# Tuning a nanobody against a YCII-related domain-containing protein

The target, a YCII-related domain-containing protein from Actinomycetes: MKYALVIFETDESRHRIRTDRVAHRAAYETWIGKIAAAGKLISGDALDTESASATTVRKTTEATPATVTYGPAHPGEETLGGWFVIDVADREEAVELAKGLGTLETIEIRPVLEGA

The starting nanobody, numbered sequentially rather than by an antibody scheme: EVQLVESGGGVVQPGGSLRLSCAASGFTIDDYVLYWYRQAAGIERELIASILPDGEAYYVDSVKGRFTISRDNSENTMYLQMNSLRAEDTGLYYCAAFDVSEFMRLRDKYWGQGTLVTVSS

Computed backbone of the complex, before any changes:
Amino acid sequence: MKYALVIFETDESRHRIRTDRVAHRAAYETWIGKIAAAGKLISGDALDTESASATTVRKTTEATPATVTYGPAHPGEETLGGWFVIDVADREEAVELAKGLGTLETIEIRPVLEGA
Amino acid sequence: EVQLVESGGGVVQPGGSLRLSCAASGFTIDDYVLYWYRQAAGIERELIASILPDGEAYYVDSVKGRFTISRDNSENTMYLQMNSLRAEDTGLYYCAAFDVSEFMRLRDKYWGQGTLVTVSS
Repeated sequence: MKYALVIFETDESRHRIRTDRVAHRAAYETWIGKIAAAGKLISGDALDTESASATTVRKTTEATPATVTYGPAHPGEETLGGWFVIDVADREEAVELAKGLGTLETIEIRPVLEGA
Repeated sequence: EVQLVESGGGVVQPGGSLRLSCAASGFTIDDYVLYWYRQAAGIERELIASILPDGEAYYVDSVKGRFTISRDNSENTMYLQMNSLRAEDTGLYYCAAFDVSEFMRLRDKYWGQGTLVTVSS
């Protein structure tokens, strides 16, 4: 079954990146490498998390123009930073793999809809 | 230009041994996960073994204990030692490589062209 692991940067994870970029990179490389070596890594992409990089389009009714604002759709402490798609037996395996990432990011886990 | 070139395939009797090589050019293998896949006639390509940059190896059950994956970063080459070969090991063997050195820029695997292994009595 395919799951998306959606990565959010936190204040603490950004602090760790600034103070020890090498360890942060190594944690990801180790984690991704193990998932890939097990044949479970499908895809992944990183996003630019600088505040100026996001633009949000909102639509409330068909009769009104869409609104365009600069910034993320849900501004707050956590910033959408990227995602990975994995192929695992079930959600419990996806949760265990997500716990194994040695960084302080938040990971939201969602099943990928079949038939895409 | 990136290339992976397999060699060492051939015809061998059941119980025999072969050593496959996968030579990389156009990149260094140091930060790559490396793989051996095999494809029997009429079947999808299957992962059989992999090796992490630090040398940790993974095997599917059907080859565990008989096959050994290894890497030599100084020669930019990966190997598969195949012992106690069986008829069901017959197929086209591919190497592949996956870059983990830039965790934010994941890409598809590089693939070789394959080397044929035939196990026949």

Every structure and binding outcome here is a computed prediction, with nothing measured in an assay.

## Mutant 1

Would the nanobody bind better or worse with threonine in place of Ser50 and glycine in place of Ser101? Far worse, by prediction, so the starting design remains the parent, the best design so far.

Ser50, in CDR2, rests against target Ala37 and hydrogen-bonds to its backbone, while the backbone of Ser101, in CDR3, bonds to target Arg25. The mutant has no reliable pose. Threonine's extra methyl may crowd the target helix, or glycine may loosen the loop.

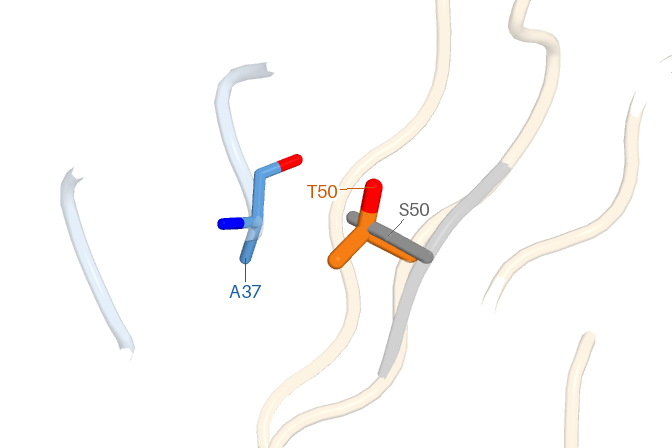
Threonine in place of Ser50 near target Ala37, overlaid on the parent's pose, with the old side chain gray, the new one orange and the target blue. Only one of the repeated predictions is pictured each time, with dashes for its possible hydrogen bonds; the text counts only contacts that most of the models share.

## Mutant 2

How does binding change with isoleucine in place of Ser50 and arginine in place of Ser101? Predicted binding erodes badly.

No convincing complex forms. Isoleucine is bulkier than serine and has no hydroxyl to offer the backbone of target Ala37. That is a plausible cause, although this pair alone cannot separate it from the arginine.

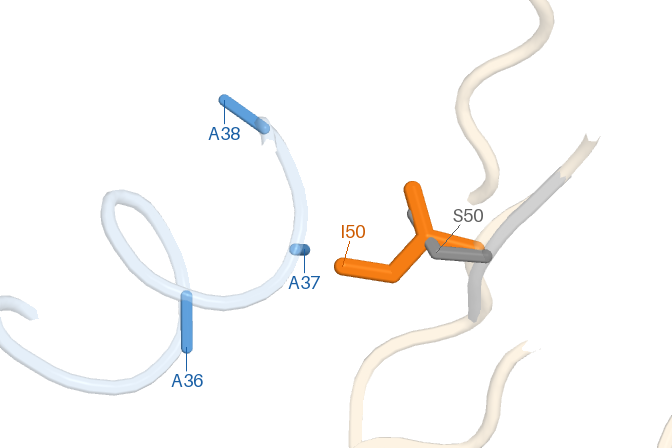
Isoleucine in place of Ser50, overlaid on the parent's pose beside target Ala36, Ala37 and Ala38.

## Mutant 3

Would a mutant with tyrosine in place of Ser50 and histidine in place of Leu106 outcompete the parent? No, it is predicted to lose by a wide margin.

The parent's Leu106 lies against target Leu41, Ser43, Gly44 and Phe84. Histidine brings polarity to that largely greasy patch, and tyrosine puts a large ring where a serine fits. Either could explain why the mutant finds no dependable pose.

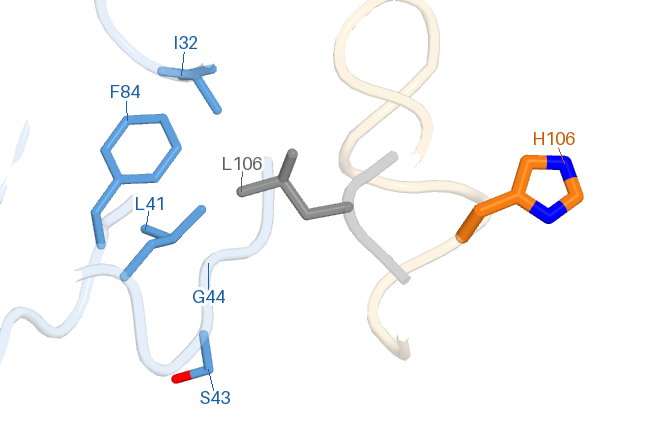
Histidine in place of Leu106, overlaid on the parent's pose among target Ile32, Leu41, Ser43, Gly44 and Phe84.

## Mutant 4

What do proline in place of Val100 and phenylalanine in place of Met104 do to binding? They strengthen it in the prediction, and this mutant becomes the parent.

Val100 only grazes target Glu29 and Gly33, whereas proline settles against both and against Ile32. Met104 touches target Ala46, while phenylalanine covers Gly44, Asp45, Ala46 and Phe84.

Neighboring contacts shift too. The nanobody's Ser101 trades its bond to target Arg25 for contact with Glu29, its Phe103 leaves target Arg25 and gains Leu41 and Ser43, and its Phe98 lets go of target Leu41. Proline may stiffen the loop while the aromatic ring fills more surface, but the credit belongs to the pair.

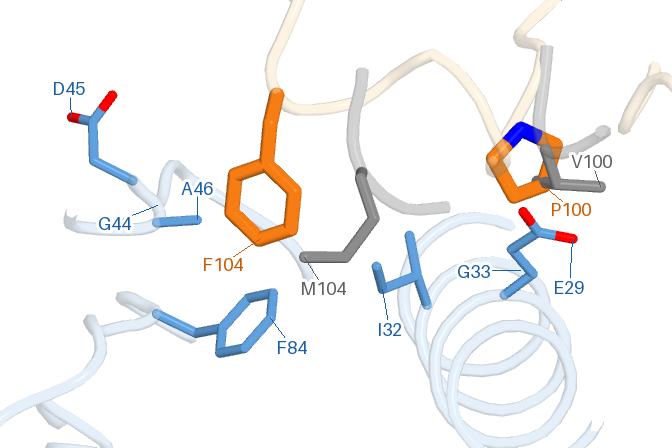
Proline in place of Val100 and phenylalanine in place of Met104, with the old binder overlaid on the new pose, beside target Glu29, Ile32, Gly33, Gly44, Asp45, Ala46 and Phe84.

## Mutant 5

Would valine in place of Pro100 and lysine in place of Asp108 tighten the nanobody's grip? No, the modelled grip is far weaker.

The proline that sits on target Glu29, Ile32 and Gly33 is gone, and the pose becomes uncertain. Asp108 has no stable contact with the target, which makes losing proline the more obvious suspect, though reversing a charge could also disturb the loop.

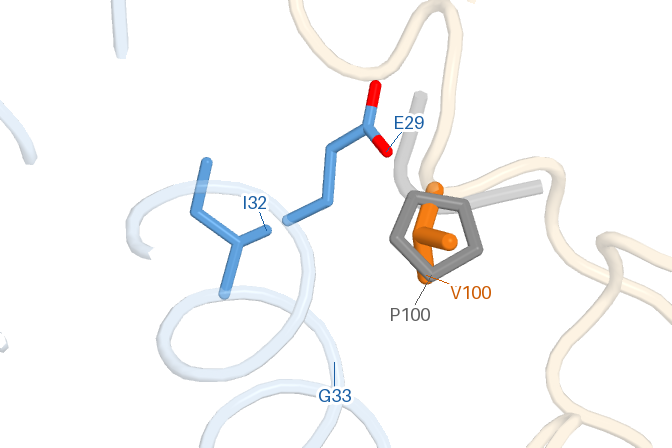
Valine in place of Pro100, with target Glu29, Ile32 and Gly33.

## Mutant 6

Would isoleucine in place of Phe103 make a better or worse binder than the parent? A far worse one, according to the prediction.

Phe103 spans target Ile32, Leu41, Ser43, Gly44 and Phe84. Isoleucine keeps Ile32 but otherwise lies against target Arg25 and Tyr28. The nanobody's Phe104 also loses target Gly44 and Asp45, and its Pro100 loses Glu29, although its Phe98 regains Leu41. This lone change suggests that the broad, flat ring anchors the loop on the target's strands in a way a smaller, branched side chain cannot.

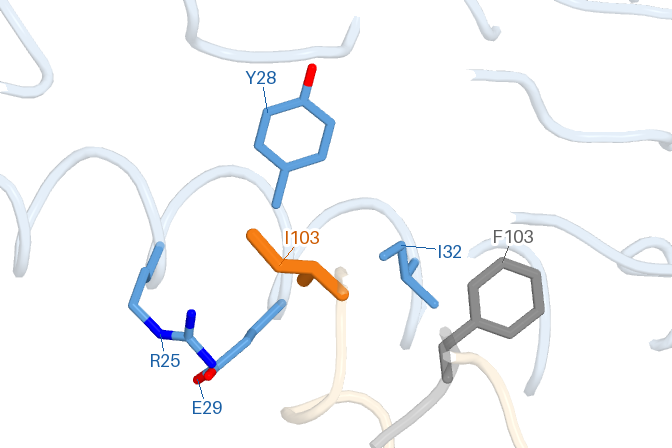
Isoleucine in place of Phe103, with the old binder overlaid on the new pose, near target Arg25, Tyr28, Glu29 and Ile32.

## Mutant 7

How is binding affected by phenylalanine in place of Val33 and tyrosine in place of Leu52? It is predicted to fall sharply.

The nanobody's Val33, in CDR1, and Leu52, in CDR2, both touch target Gly33 and Ala37, and the leucine also reaches Lys34. Glycine and alanine let the target helix come very close, probably leaving little room for aromatic rings. The mutant cannot be placed with confidence.

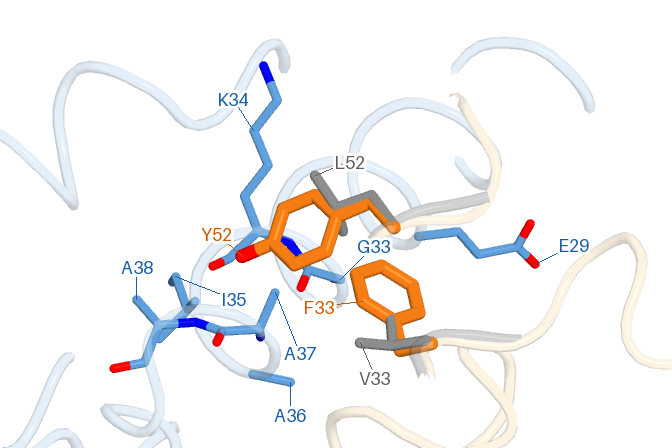
Phenylalanine in place of Val33 and tyrosine in place of Leu52, overlaid on the parent's pose near target Glu29 and Gly33 through Ala38.

## Mutant 8

Would a mutant with isoleucine in place of Phe103 and glutamine in place of Arg107 beat the parent to the target? No, it is expected to lose heavily.

Isoleucine retains only target Ile32 and Phe84. Arg107 bonds to the backbone of target Gly44 and forms a salt bridge with Asp45, while neutral glutamine makes no lasting contact. Again the nanobody's Phe104 loses target Gly44 and its Phe98 picks up Leu41. Since the isoleucine is damaging alone, glutamine's share is unclear.

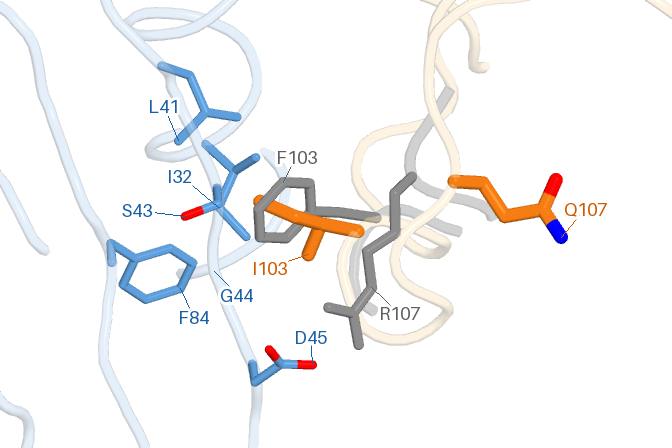
Isoleucine in place of Phe103 and glutamine in place of Arg107, with target Ile32, Leu41, Ser43, Gly44, Asp45 and Phe84.

## Mutant 9

What happens to binding with aspartate in place of Ser50 and serine in place of Pro100? Computed binding weakens greatly.

No trustworthy pose emerges. A charged aspartate cannot donate a hydrogen bond as serine's hydroxyl can, and would be costly to bury against target Ala37. Serine at 100 gives up the rigid ring that meets the target helix. Both changes may contribute.

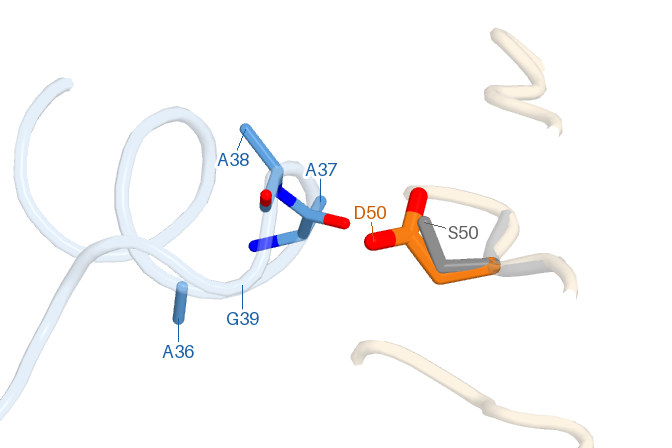
Aspartate in place of Ser50, overlaid on the parent's pose beside target Ala36, Ala37, Ala38 and Gly39.

## Mutant 10

Would tyrosine in place of Ser50 and serine in place of Phe104 strengthen the hold on the target? No, the predicted hold is much weaker.

Tyrosine adds bulk beside target Ala37, while serine removes the ring covering target Gly44, Asp45, Ala46 and Phe84. Crowding at one site and a gap at the other are reasonable guesses, but there is no reliable pose to check them against.

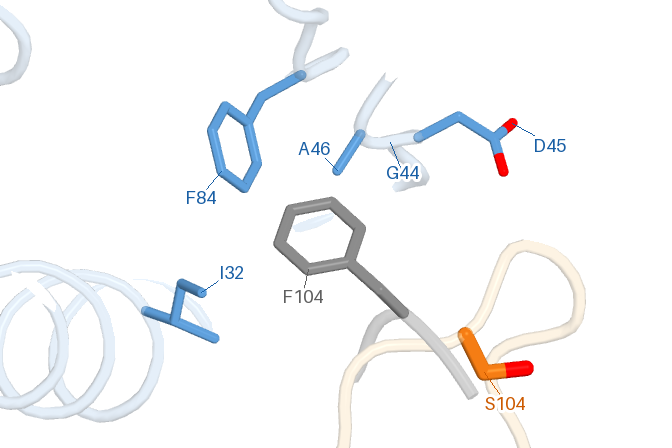
Serine in place of Phe104, overlaid on the parent's pose with target Ile32, Gly44, Asp45, Ala46 and Phe84.

## Mutant 11

Would the nanobody bind better or worse with glycine in place of Asp31 and arginine in place of Ser101? Better, the prediction says, and both changes pass into the new parent.

Neither residue at position 31 makes steady contact with the target. Arginine leans on target Glu29, as serine does, while the nanobody's Pro100 loses that contact. Removing a negative charge and adding a positive one might suit the acidic Glu29, but no salt bridge appears, and the contacts do not explain the gain.

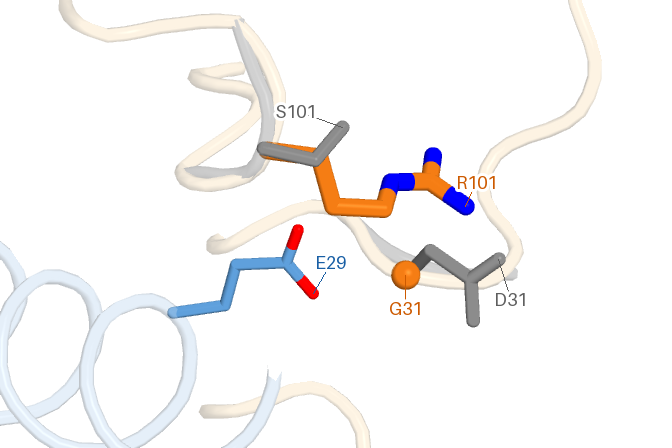
Glycine in place of Asp31 and arginine in place of Ser101, with target Glu29.

## Mutant 12

How does glutamate in place of Pro100 change binding? It severely erodes predicted binding.

Proline sits against target Ile32 and Gly33, and with glutamate there the complex has no well-defined pose. This single change removes a backbone constraint and brings a negative charge to a nonpolar spot near target Glu29. Either effect could be responsible.

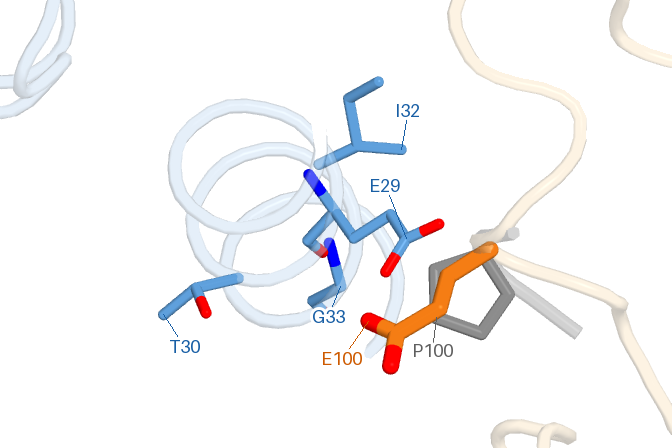
Glutamate in place of Pro100, with target Glu29, Thr30, Ile32 and Gly33.

## Mutant 13

Would a mutant with isoleucine in place of Leu52 and leucine in place of Phe104 outcompete the parent? No, it is predicted to fall far behind.

Position 52 keeps target Lys34 but loses Gly33 and Ala37. Position 104 keeps target Asp45 and Ala46 but loses Ile32, Gly44 and Phe84. The nanobody's Phe98 regains target Leu41. Both replacements are hydrophobic, yet each covers less of the target, so shape appears to matter as well as greasiness.

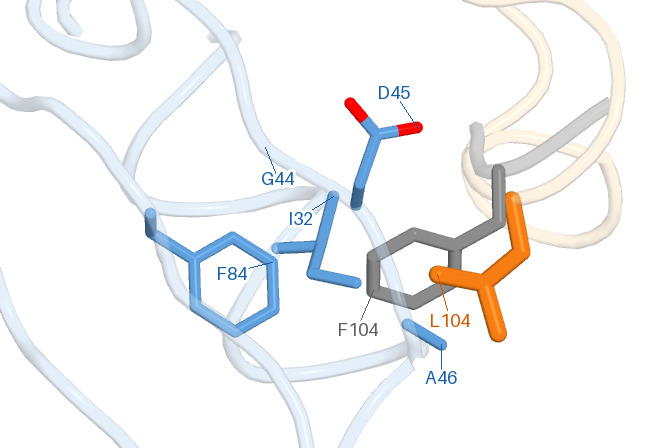
Leucine in place of Phe104, with target Ile32, Gly44, Asp45, Ala46 and Phe84.

## Mutant 14

What does tyrosine in place of Arg107 do to binding? It strengthens modelled binding, and this mutant takes over as the parent.

Arginine's salt bridge with target Asp45 and its bond to the Gly44 backbone disappear. Tyrosine instead hydrogen-bonds to the backbone of target Leu41 and lies against Leu41 and Ile42. The nanobody's Pro100 also recovers target Glu29. A ring that buries nonpolar surface while still making a hydrogen bond may be worth more here than a charge pair competing with water.

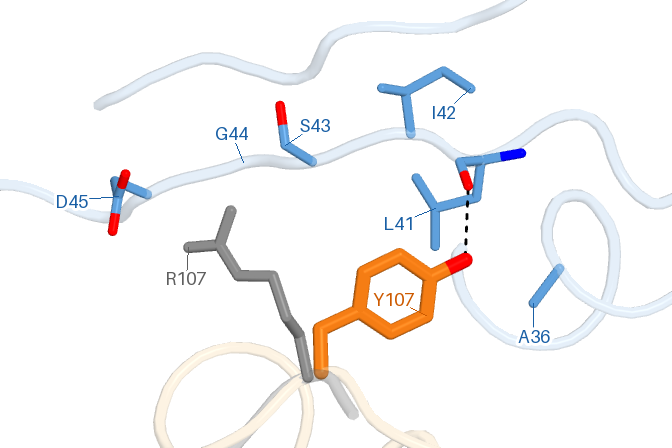
Tyrosine in place of Arg107, with target Ala36, Leu41, Ile42, Ser43, Gly44 and Asp45.

## Mutant 15

Would serine in place of Asp30 and leucine in place of Lys109 improve the grip? No, predicted binding stays roughly where it is, and the parent is kept.

Neither nanobody position makes a persistent contact with the target before or after, which probably explains why removing these two charges matters so little.

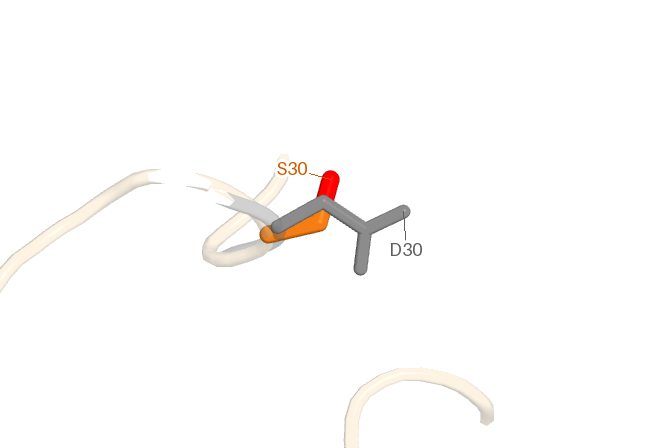
Serine in place of Asp30, with no target residue close enough to draw.

## Mutant 16

Would glutamate in place of Asp108 bind better or worse than the parent's aspartate? Neither: the prediction is about the same, so the parent stays.

The change keeps the negative charge and lengthens the side chain by one carbon. Neither version steadily engages the target.

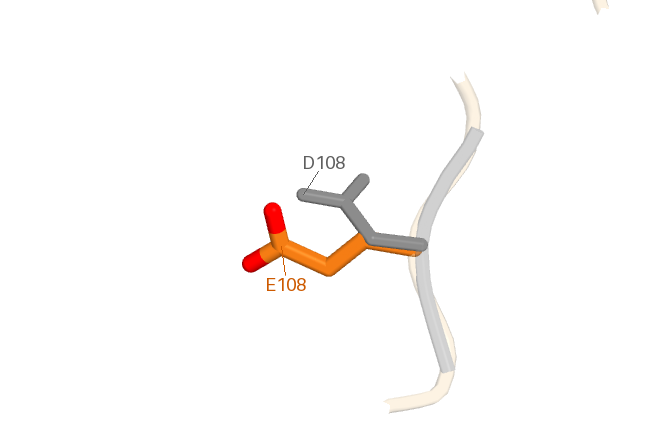
Glutamate in place of Asp108, with no target residue near enough to show.

## Mutant 17

How does binding respond to serine in place of Arg101 and glutamate in place of Asp108? Predicted binding is essentially unchanged, and neither change is kept.

Serine touches target Glu29 just as arginine does, and position 108 still has no regular partner. Because the glutamate is neutral alone, arginine seems dispensable here. That hints that the nanobody's Gly31 contributes to the gain in mutant 11, though it is never tested by itself.

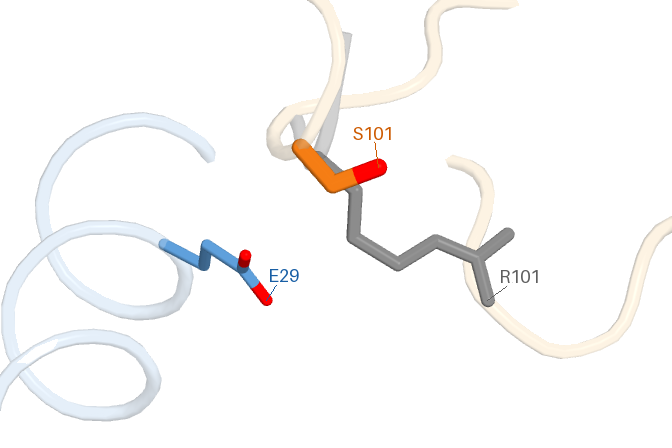
Serine in place of Arg101, with target Glu29.

## The best design and what the target wants

Mutant 14 is the best design overall, predicted to bind far better than the start, with a confidently modelled interface. It carries glycine in place of Asp31, proline in place of Val100, arginine in place of Ser101, phenylalanine in place of Met104 and tyrosine in place of Arg107.

Its sequence: EVQLVESGGGVVQPGGSLRLSCAASGFTIDGYVLYWYRQAAGIERELIASILPDGEAYYVDSVKGRFTISRDNSENTMYLQMNSLRAEDTGLYYCAAFDPREFFRLYDKYWGQGTLVTVSS

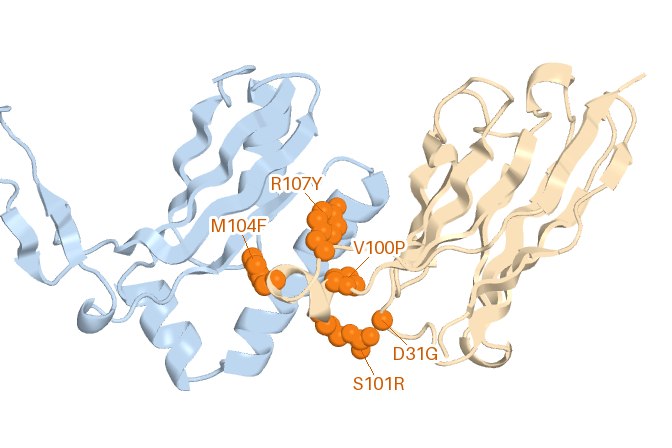
The whole final complex, with the target pale blue, the nanobody pale orange and the side chains that differ from the start as orange spheres.

Against the target helix from Gly33 to Ala37, the predictions favor keeping the nanobody's compact Val33, Ser50 and Leu52, supported by its Tyr35, Tyr58 and Phe98. Tyr35 and Ser50 hydrogen-bond to the target backbone at Ala36 and Ala37. Every mutant that replaces Ser50 fares far worse, although each also carries a second change.

In CDR3, they favor a rigid proline at 100 against the helix, and phenylalanines at 103 and 104 over the patch around target Ile32, Gly44 and Phe84. At 107 they prefer tyrosine, which combines packing with a backbone hydrogen bond at target Leu41. Nanobody position 101 accepts serine or arginine, and positions 30, 108 and 109 tolerate at least some changes.

The predictions argue against adding bulk or charge where the nanobody hugs the helix, giving up the proline, or trading either of those phenylalanines for a smaller side chain, even a hydrophobic one.